# Nanobody designs against an HPt domain-containing protein

Target, the HPt domain-containing protein from Enterocloster clostridioformis: MDEVRKERLMVAGIDVNGTLERFMGNEALLEQMLNKFKDDTHFQKLLEAAKQLNGDEGLSFSHTLKGMCGNLGMTELYELFDRQVRIFRGGDIADAFALLSEITPVYERMMEAICGVA

Starting nanobody, numbered sequentially along the chain: QVQLVESGGGLVQAGGSLRLSCAASGRTDDIIRMGWFRQAPGKEREFVAVVFVYFGITDYAHSVKGRFTISRDNAKNTVYLQMNSLKPEDTAVYYCAVEDQLSAHGYFDYWGQGTQVTVSS

All structures and binding effects here are model predictions, and experiments might show something different.

## CDR2 and the neighbouring loops

The first design, Phe52 to Asp with Phe55 to Pro, behaved in the predictions as a severely compromised binder. In the parent sequence, these CDR2 rings had covered a largely hydrophobic target surface including Phe23, Met33, Phe37 and Met68. The mutant could not be placed reliably, perhaps because a carboxylate and a small, backbone-constraining proline were poor substitutes there.

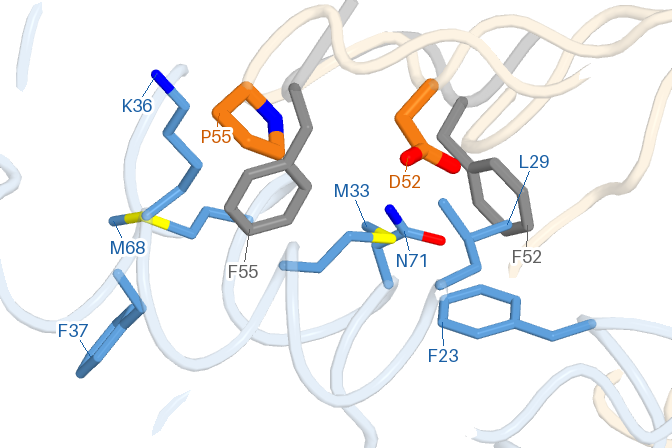
Phe52 to Asp and Phe55 to Pro near target Phe23, Met33 and Met68, with old side chains gray, new ones orange and target residues blue. In every panel, a dashed line is a polar contact in that particular model; the description keeps to bonds found in a majority of the models.

Given Val50 to Ala, Phe52 to Leu and Phe55 to Trp, the nanobody was predicted to bind worse. Ala50 gave up a marginal contact, Leu52 reached only the target's Phe23, and Trp55, despite its size, lost the target's Met33, Phe37 and Leu72. Thinner hydrophobic packing was a likely cause.

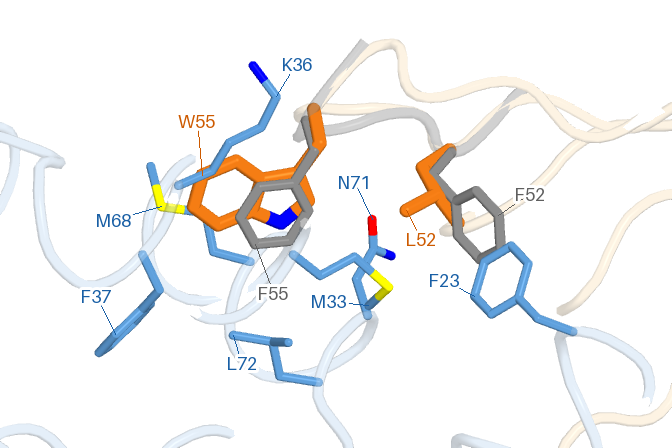
Phe55 to Trp and Phe52 to Leu beside target Phe23, Met33 and Met68.

With Gln101 to Phe and Gly106 to Arg in CDR3, predicted affinity was essentially unchanged. Phe101 lay against the target's Gly70 and Tyr78, as the glutamine had. Arg106 added a salt bridge to target Asp15 and packing on Gly18, while the binder's Asp29 stopped packing against target His63.

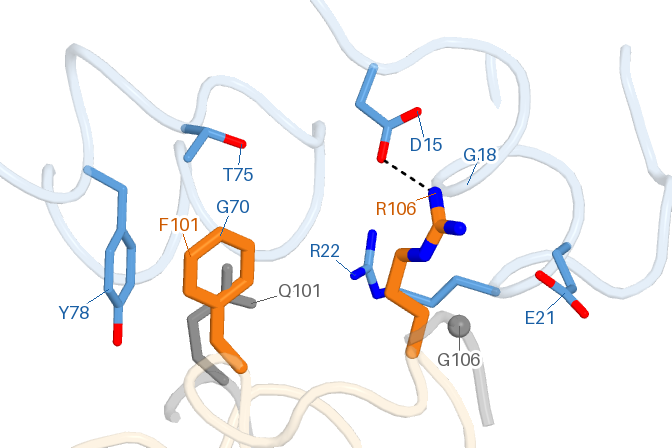
Gln101 to Phe and Gly106 to Arg with target Asp15, Gly18, Gly70 and Tyr78.

Arg33 to Tyr, Phe52 to Arg and Tyr107 to Leu together greatly destabilized the modelled complex. No dependable binding arrangement emerged. The binder's Arg33 had hydrogen-bonded to the backbone of target Arg22, whereas Tyr107 had made no lasting contact. Putting a positive charge at position 52, between target Arg22 and nonpolar side chains, was one plausible cause.

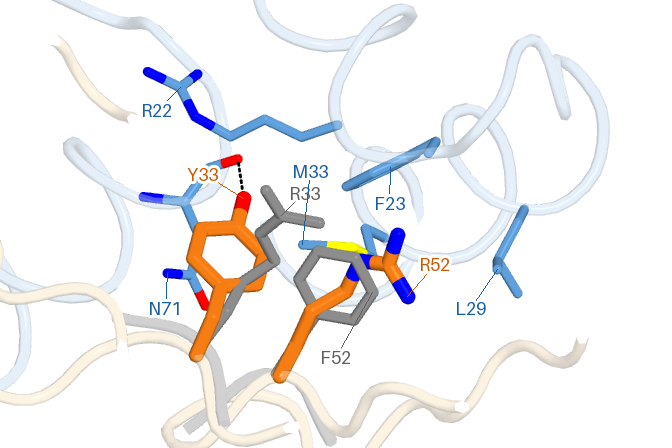
Phe52 to Arg and Arg33 to Tyr near target Arg22, Phe23 and Met33.

For the design with Phe52 to Ser and Gln101 to Leu, predicted binding strength shrank sharply. Its placement on the target was again uncertain. Since position 101 had already accepted a hydrophobic residue, suspicion fell on the small, polar serine, which could hardly cover the target's Phe23 and Met33.

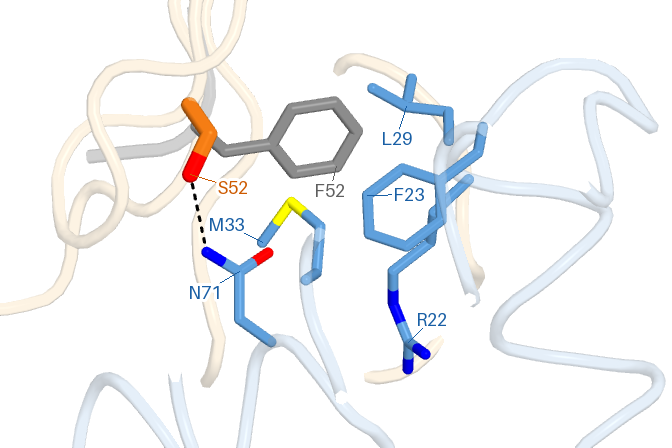
Phe52 to Ser beside target Arg22, Phe23, Leu29 and Met33.

## Around the target's Gly70 and Tyr78

The design with Glu99 to Asn and Leu102 to Pro behaved as an improved binder in the model, and both mutations entered the parent sequence. Asn99 abandoned a salt bridge to target Arg22, but Pro102 settled against target Gly70 and Tyr78, where the leucine had only grazed Tyr78. In CDR1, Ile32 shifted from target Arg22 onto Gly67 and Gly70, and Asp30 took over a hydrogen bond to target His63 from Asp29. Closer seating on the glycines may have outweighed the lost charge pair.

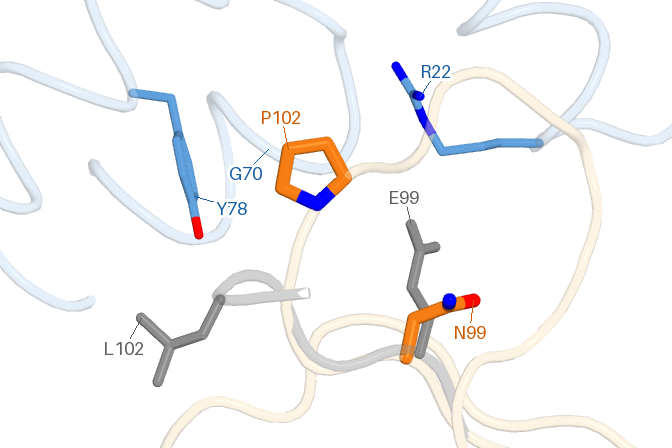
Leu102 to Pro and Glu99 to Asn with target Arg22, Gly70 and Tyr78, the old binder laid onto the new pose.

Given Ile32 to Leu alone, the nanobody was expected to bind better, and this became the parent sequence. Both isomers packed on target Gly67 and Gly70 and made a backbone hydrogen bond to Asn71. The binder's Tyr54 gained its own backbone bond to that asparagine, while Ser103 lost one to target Arg22. Glycines leave a helix surface exposed, and leucine, branching farther from the backbone, may have fitted that surface more comfortably.

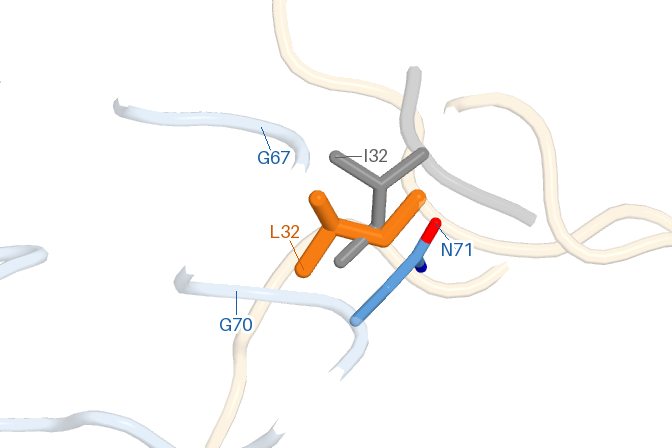
Ile32 to Leu against target Gly67, Gly70 and Asn71.

Once Asp30 to Glu was in the sequence, computed affinity stayed about the same. The longer acid kept the salt bridge to target Lys66, but lost the hydrogen bond to His63 and approached the like-charged Asp82. New contacts from binder Gly106 and Phe108, to target Glu21 and Met24 respectively, may have compensated.

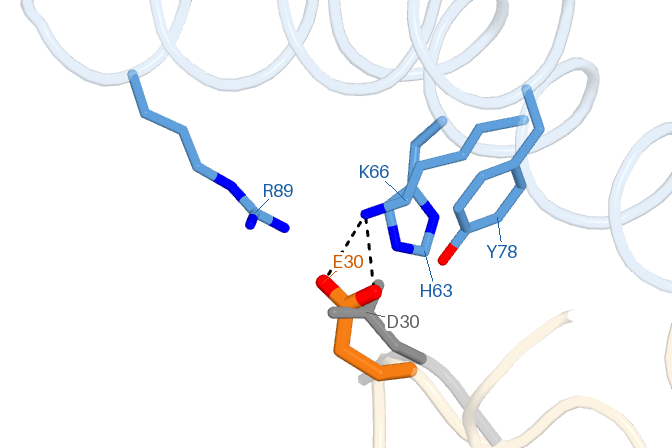
Asp30 to Glu near target His63, Lys66 and Arg89.

Leu32 to Tyr with Phe55 to Met destabilized the predicted complex. Tyr32 kept the leucine's contacts and added packing and a hydrogen bond with target Tyr78. Met55 covered the same residues as the phenylalanine and gained backbone hydrogen bonds to target Lys36 and Asn71. These richer contacts did not explain the decline.

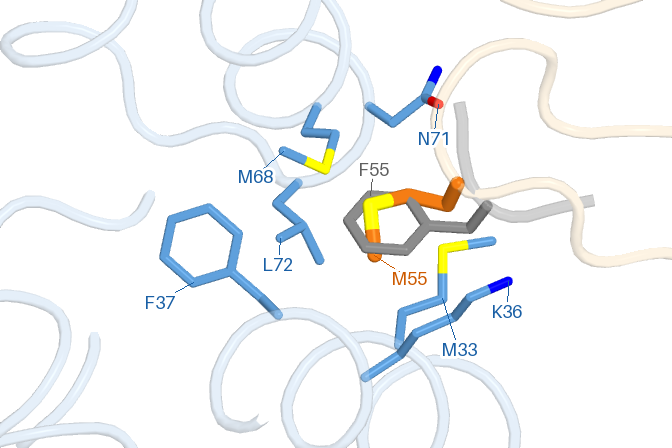
Phe55 to Met among target Met33, Lys36, Phe37, Met68 and Asn71.

## Along the target's Glu21 to Lys36

With Asp59 to Glu and Gly106 to His, modelled binding strength persisted at about the parent's level. Glu59 still touched target Leu29 and reached Asn26 with a hydrogen bond, while His106 rested against target Glu21, which the glycine had only brushed. These additions were probably too peripheral to matter much.

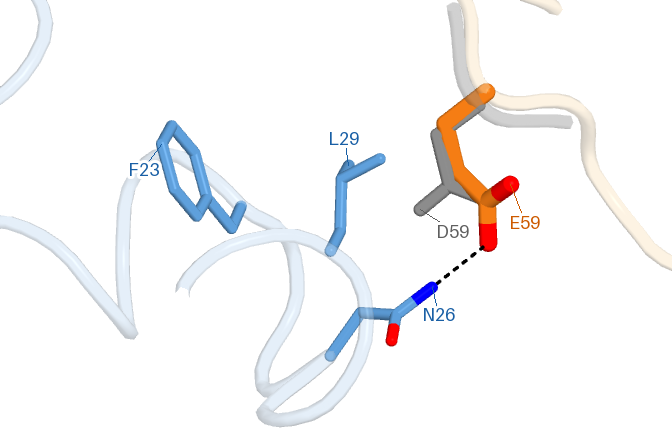
Asp59 to Glu beside target Phe23, Asn26 and Leu29.

The Phe52 to Trp design behaved as a binder roughly equivalent to the parent in the predictions. The indole met the same target residues as the phenyl ring: Arg22, Phe23, Met33 and Asn71. Alongside the earlier Asp, Leu, Arg and Ser designs, this suggested that the position needed an aromatic face but gained nothing from a larger one.

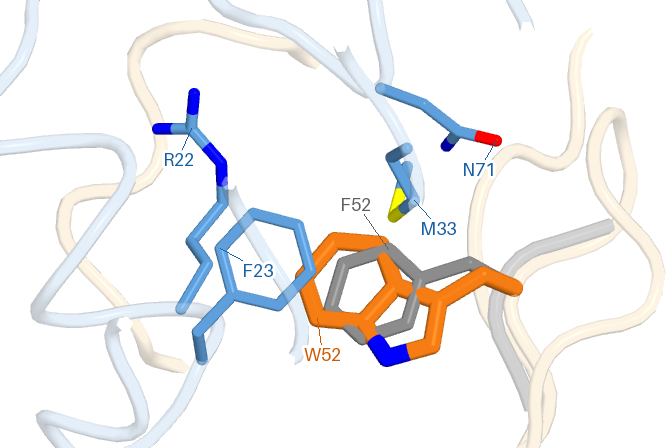
Phe52 to Trp against target Arg22, Phe23, Met33 and Asn71.

Given Ile57 to Arg, His105 to Glu and Gly106 to Arg, the nanobody was predicted to bind far worse. Arg57 kept most of the isoleucine's packing and hydrogen-bonded to target Gln32, but brought a positive charge beside Lys36. Glu105 lost the histidine's contact with target Glu21, and Arg106 formed no salt bridge this time. Binder Phe52 and Tyr54 also lost their hold on target Asn71. Repulsion at positions 57 and 105 may have disturbed the fit.

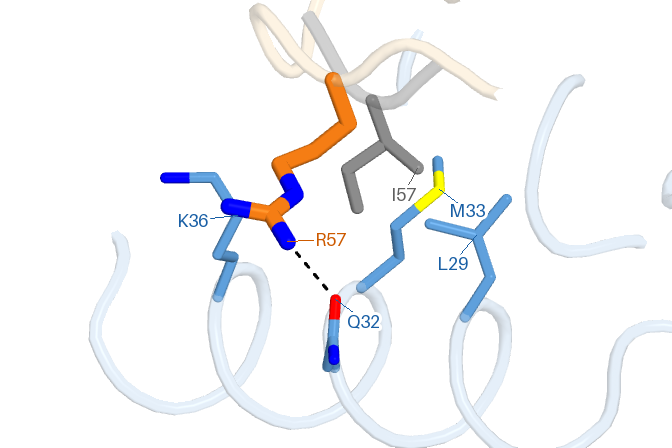
Ile57 to Arg near target Leu29, Gln32, Met33 and Lys36.

## Around the target's Gly67, Met68 and Asn71

Once Leu32 to Met was introduced, predicted affinity was lower. The methionine retained target Gly70 but lost Gly67 and the backbone bond to Asn71, and binder Phe52 and Tyr54 lost their Asn71 contacts too. Although binder Ser103 regained its bond to target Arg22, the flexible, unbranched side chain apparently seated this region less well.

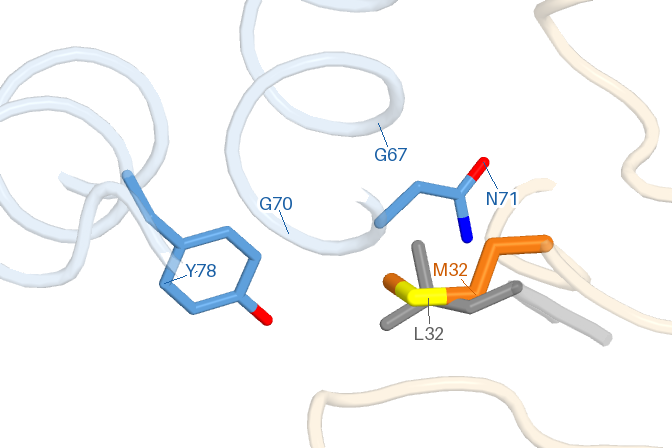
Leu32 to Met beside target Gly67, Gly70 and Asn71.

Leu32 to Phe with Tyr54 to Gly strongly destabilized the computed complex. Phe32 preserved the leucine's contacts, whereas Gly54 merely skimmed target Met68, where the tyrosine had covered Thr64, Gly67 and Met68. Binder Asp30 also lost its bond to target His63. The missing ring at position 54 was the likelier cause, though neither mutation was tested alone.

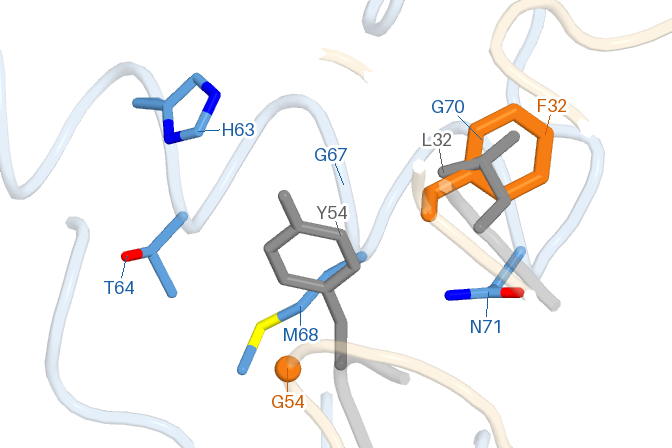
Leu32 to Phe and Tyr54 to Gly with target Thr64, Gly67, Met68 and Asn71.

For the design with Tyr54 to Phe, Phe55 to Ile and Gly56 to Arg, predicted binding strength grew, and all three joined the parent sequence. Phe54 kept the tyrosine's contacts and extended to target His63, so the hydroxyl seemed dispensable. Ile55 gave up target Leu72 but held the remaining hydrophobic patch and gained backbone hydrogen bonds to Lys36 and Asn71. Arg56 added a backbone bond to the same lysine. The loop may have sat more snugly, but no single mutation could be credited.

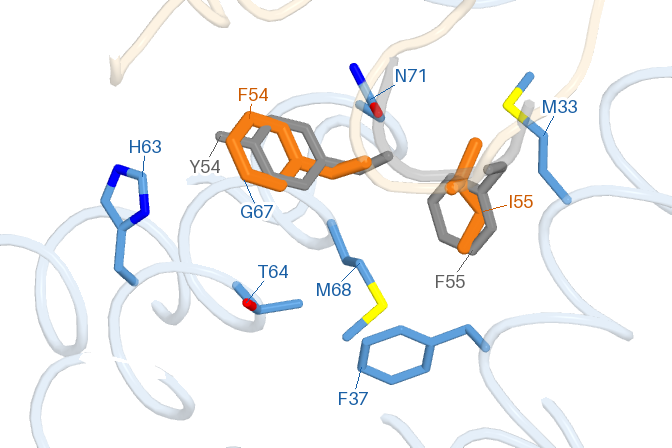
Phe55 to Ile and Tyr54 to Phe against target Met33, Phe37, His63, Met68 and Asn71.

The Leu32 to Gln design behaved as a compromised binder in the model. The glutamine made additional hydrogen bonds to target Asn71 but no longer packed on Gly67. Those bonds probably did not repay the lost nonpolar contact and the cost of stripping water from an amide.

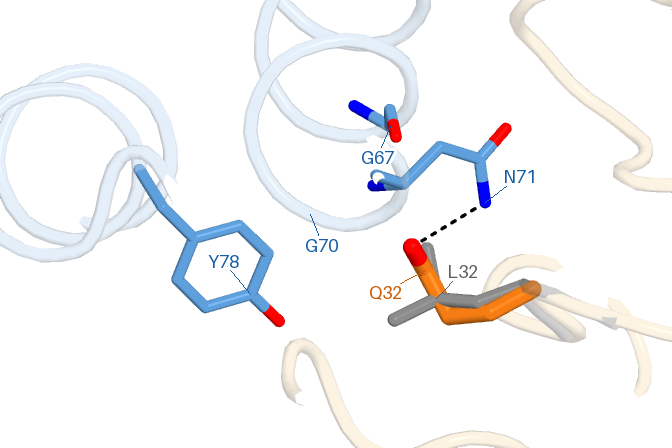
Leu32 to Gln beside target Gly67, Gly70 and Asn71.

Given Ile55 to Leu, Gly106 to Leu and Tyr107 to His, the nanobody was expected to bind much as the parent did. Leu55 recovered target Leu72 but lost Phe37 and Lys36, and binder Arg56 lost its bond to that lysine. Leu106 gained packing on target Arg22 and Phe23, while His107, like the tyrosine, made no lasting contact. Gains and losses appeared to balance.

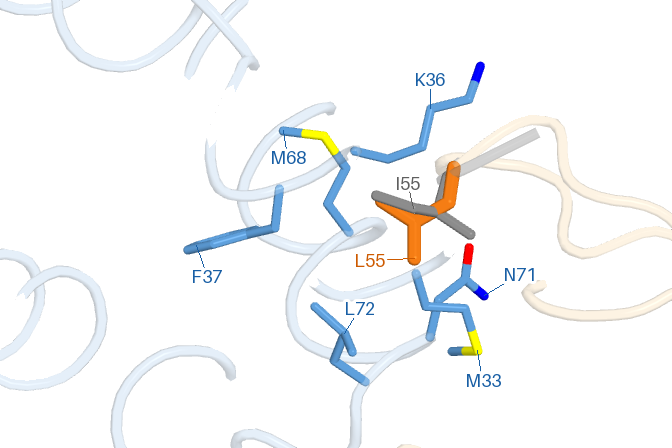
Ile55 to Leu among target Met33, Phe37, Met68, Asn71 and Leu72.

## What the target wants from a binder

The best design carried Ile32 to Leu, Tyr54 to Phe, Phe55 to Ile, Gly56 to Arg, Glu99 to Asn and Leu102 to Pro. It was predicted to bind far better than the starting nanobody, with a confidently modelled interface.

Its sequence: QVQLVESGGGLVQAGGSLRLSCAASGRTDDILRMGWFRQAPGKEREFVAVVFVFIRITDYAHSVKGRFTISRDNAKNTVYLQMNSLKPEDTAVYYCAVNDQPSAHGYFDYWGQGTQVTVSS

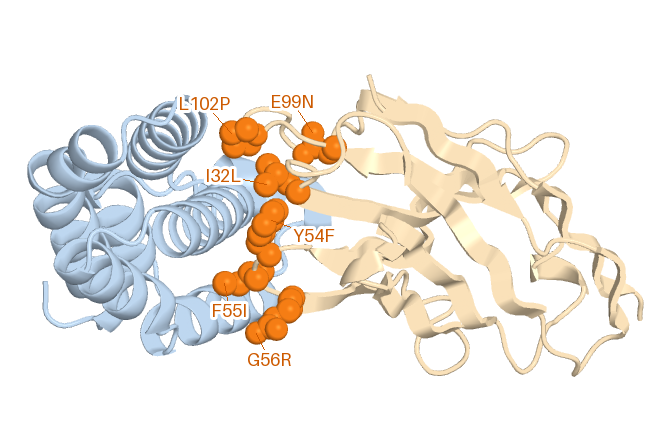
The whole final complex, with the target pale blue, the binder pale orange and side chains differing from the start as orange spheres.

The predictions favored a hydrophobic CDR2: Phe or Trp at binder position 52 against target Phe23 and Met33, a ring at 54 over Thr64, Gly67 and Met68, and Ile or Leu at 55 against Met33 and Met68. Binder Ile57 extended this surface, and backbone hydrogen bonds to target Lys36 and Asn71 accompanied it.

Over the target's glycines, they favored Leu at binder position 32 and Pro at 102, the latter tested only with Asn99. Either acid at binder position 30 paired with target Lys66. Positions 59, 101 and 106 seemed tolerant, and added contacts there brought no clear gain.

The predictions argued against Met or Gln at binder position 32. From combined mutations, they also cautioned against aromatics there, non-aromatic residues at 52, Gly at 54, Pro or Trp at 55, and like charges facing target Lys36 or Glu21. Close nonpolar fit appeared to count for more than extra side-chain hydrogen bonds or salt bridges.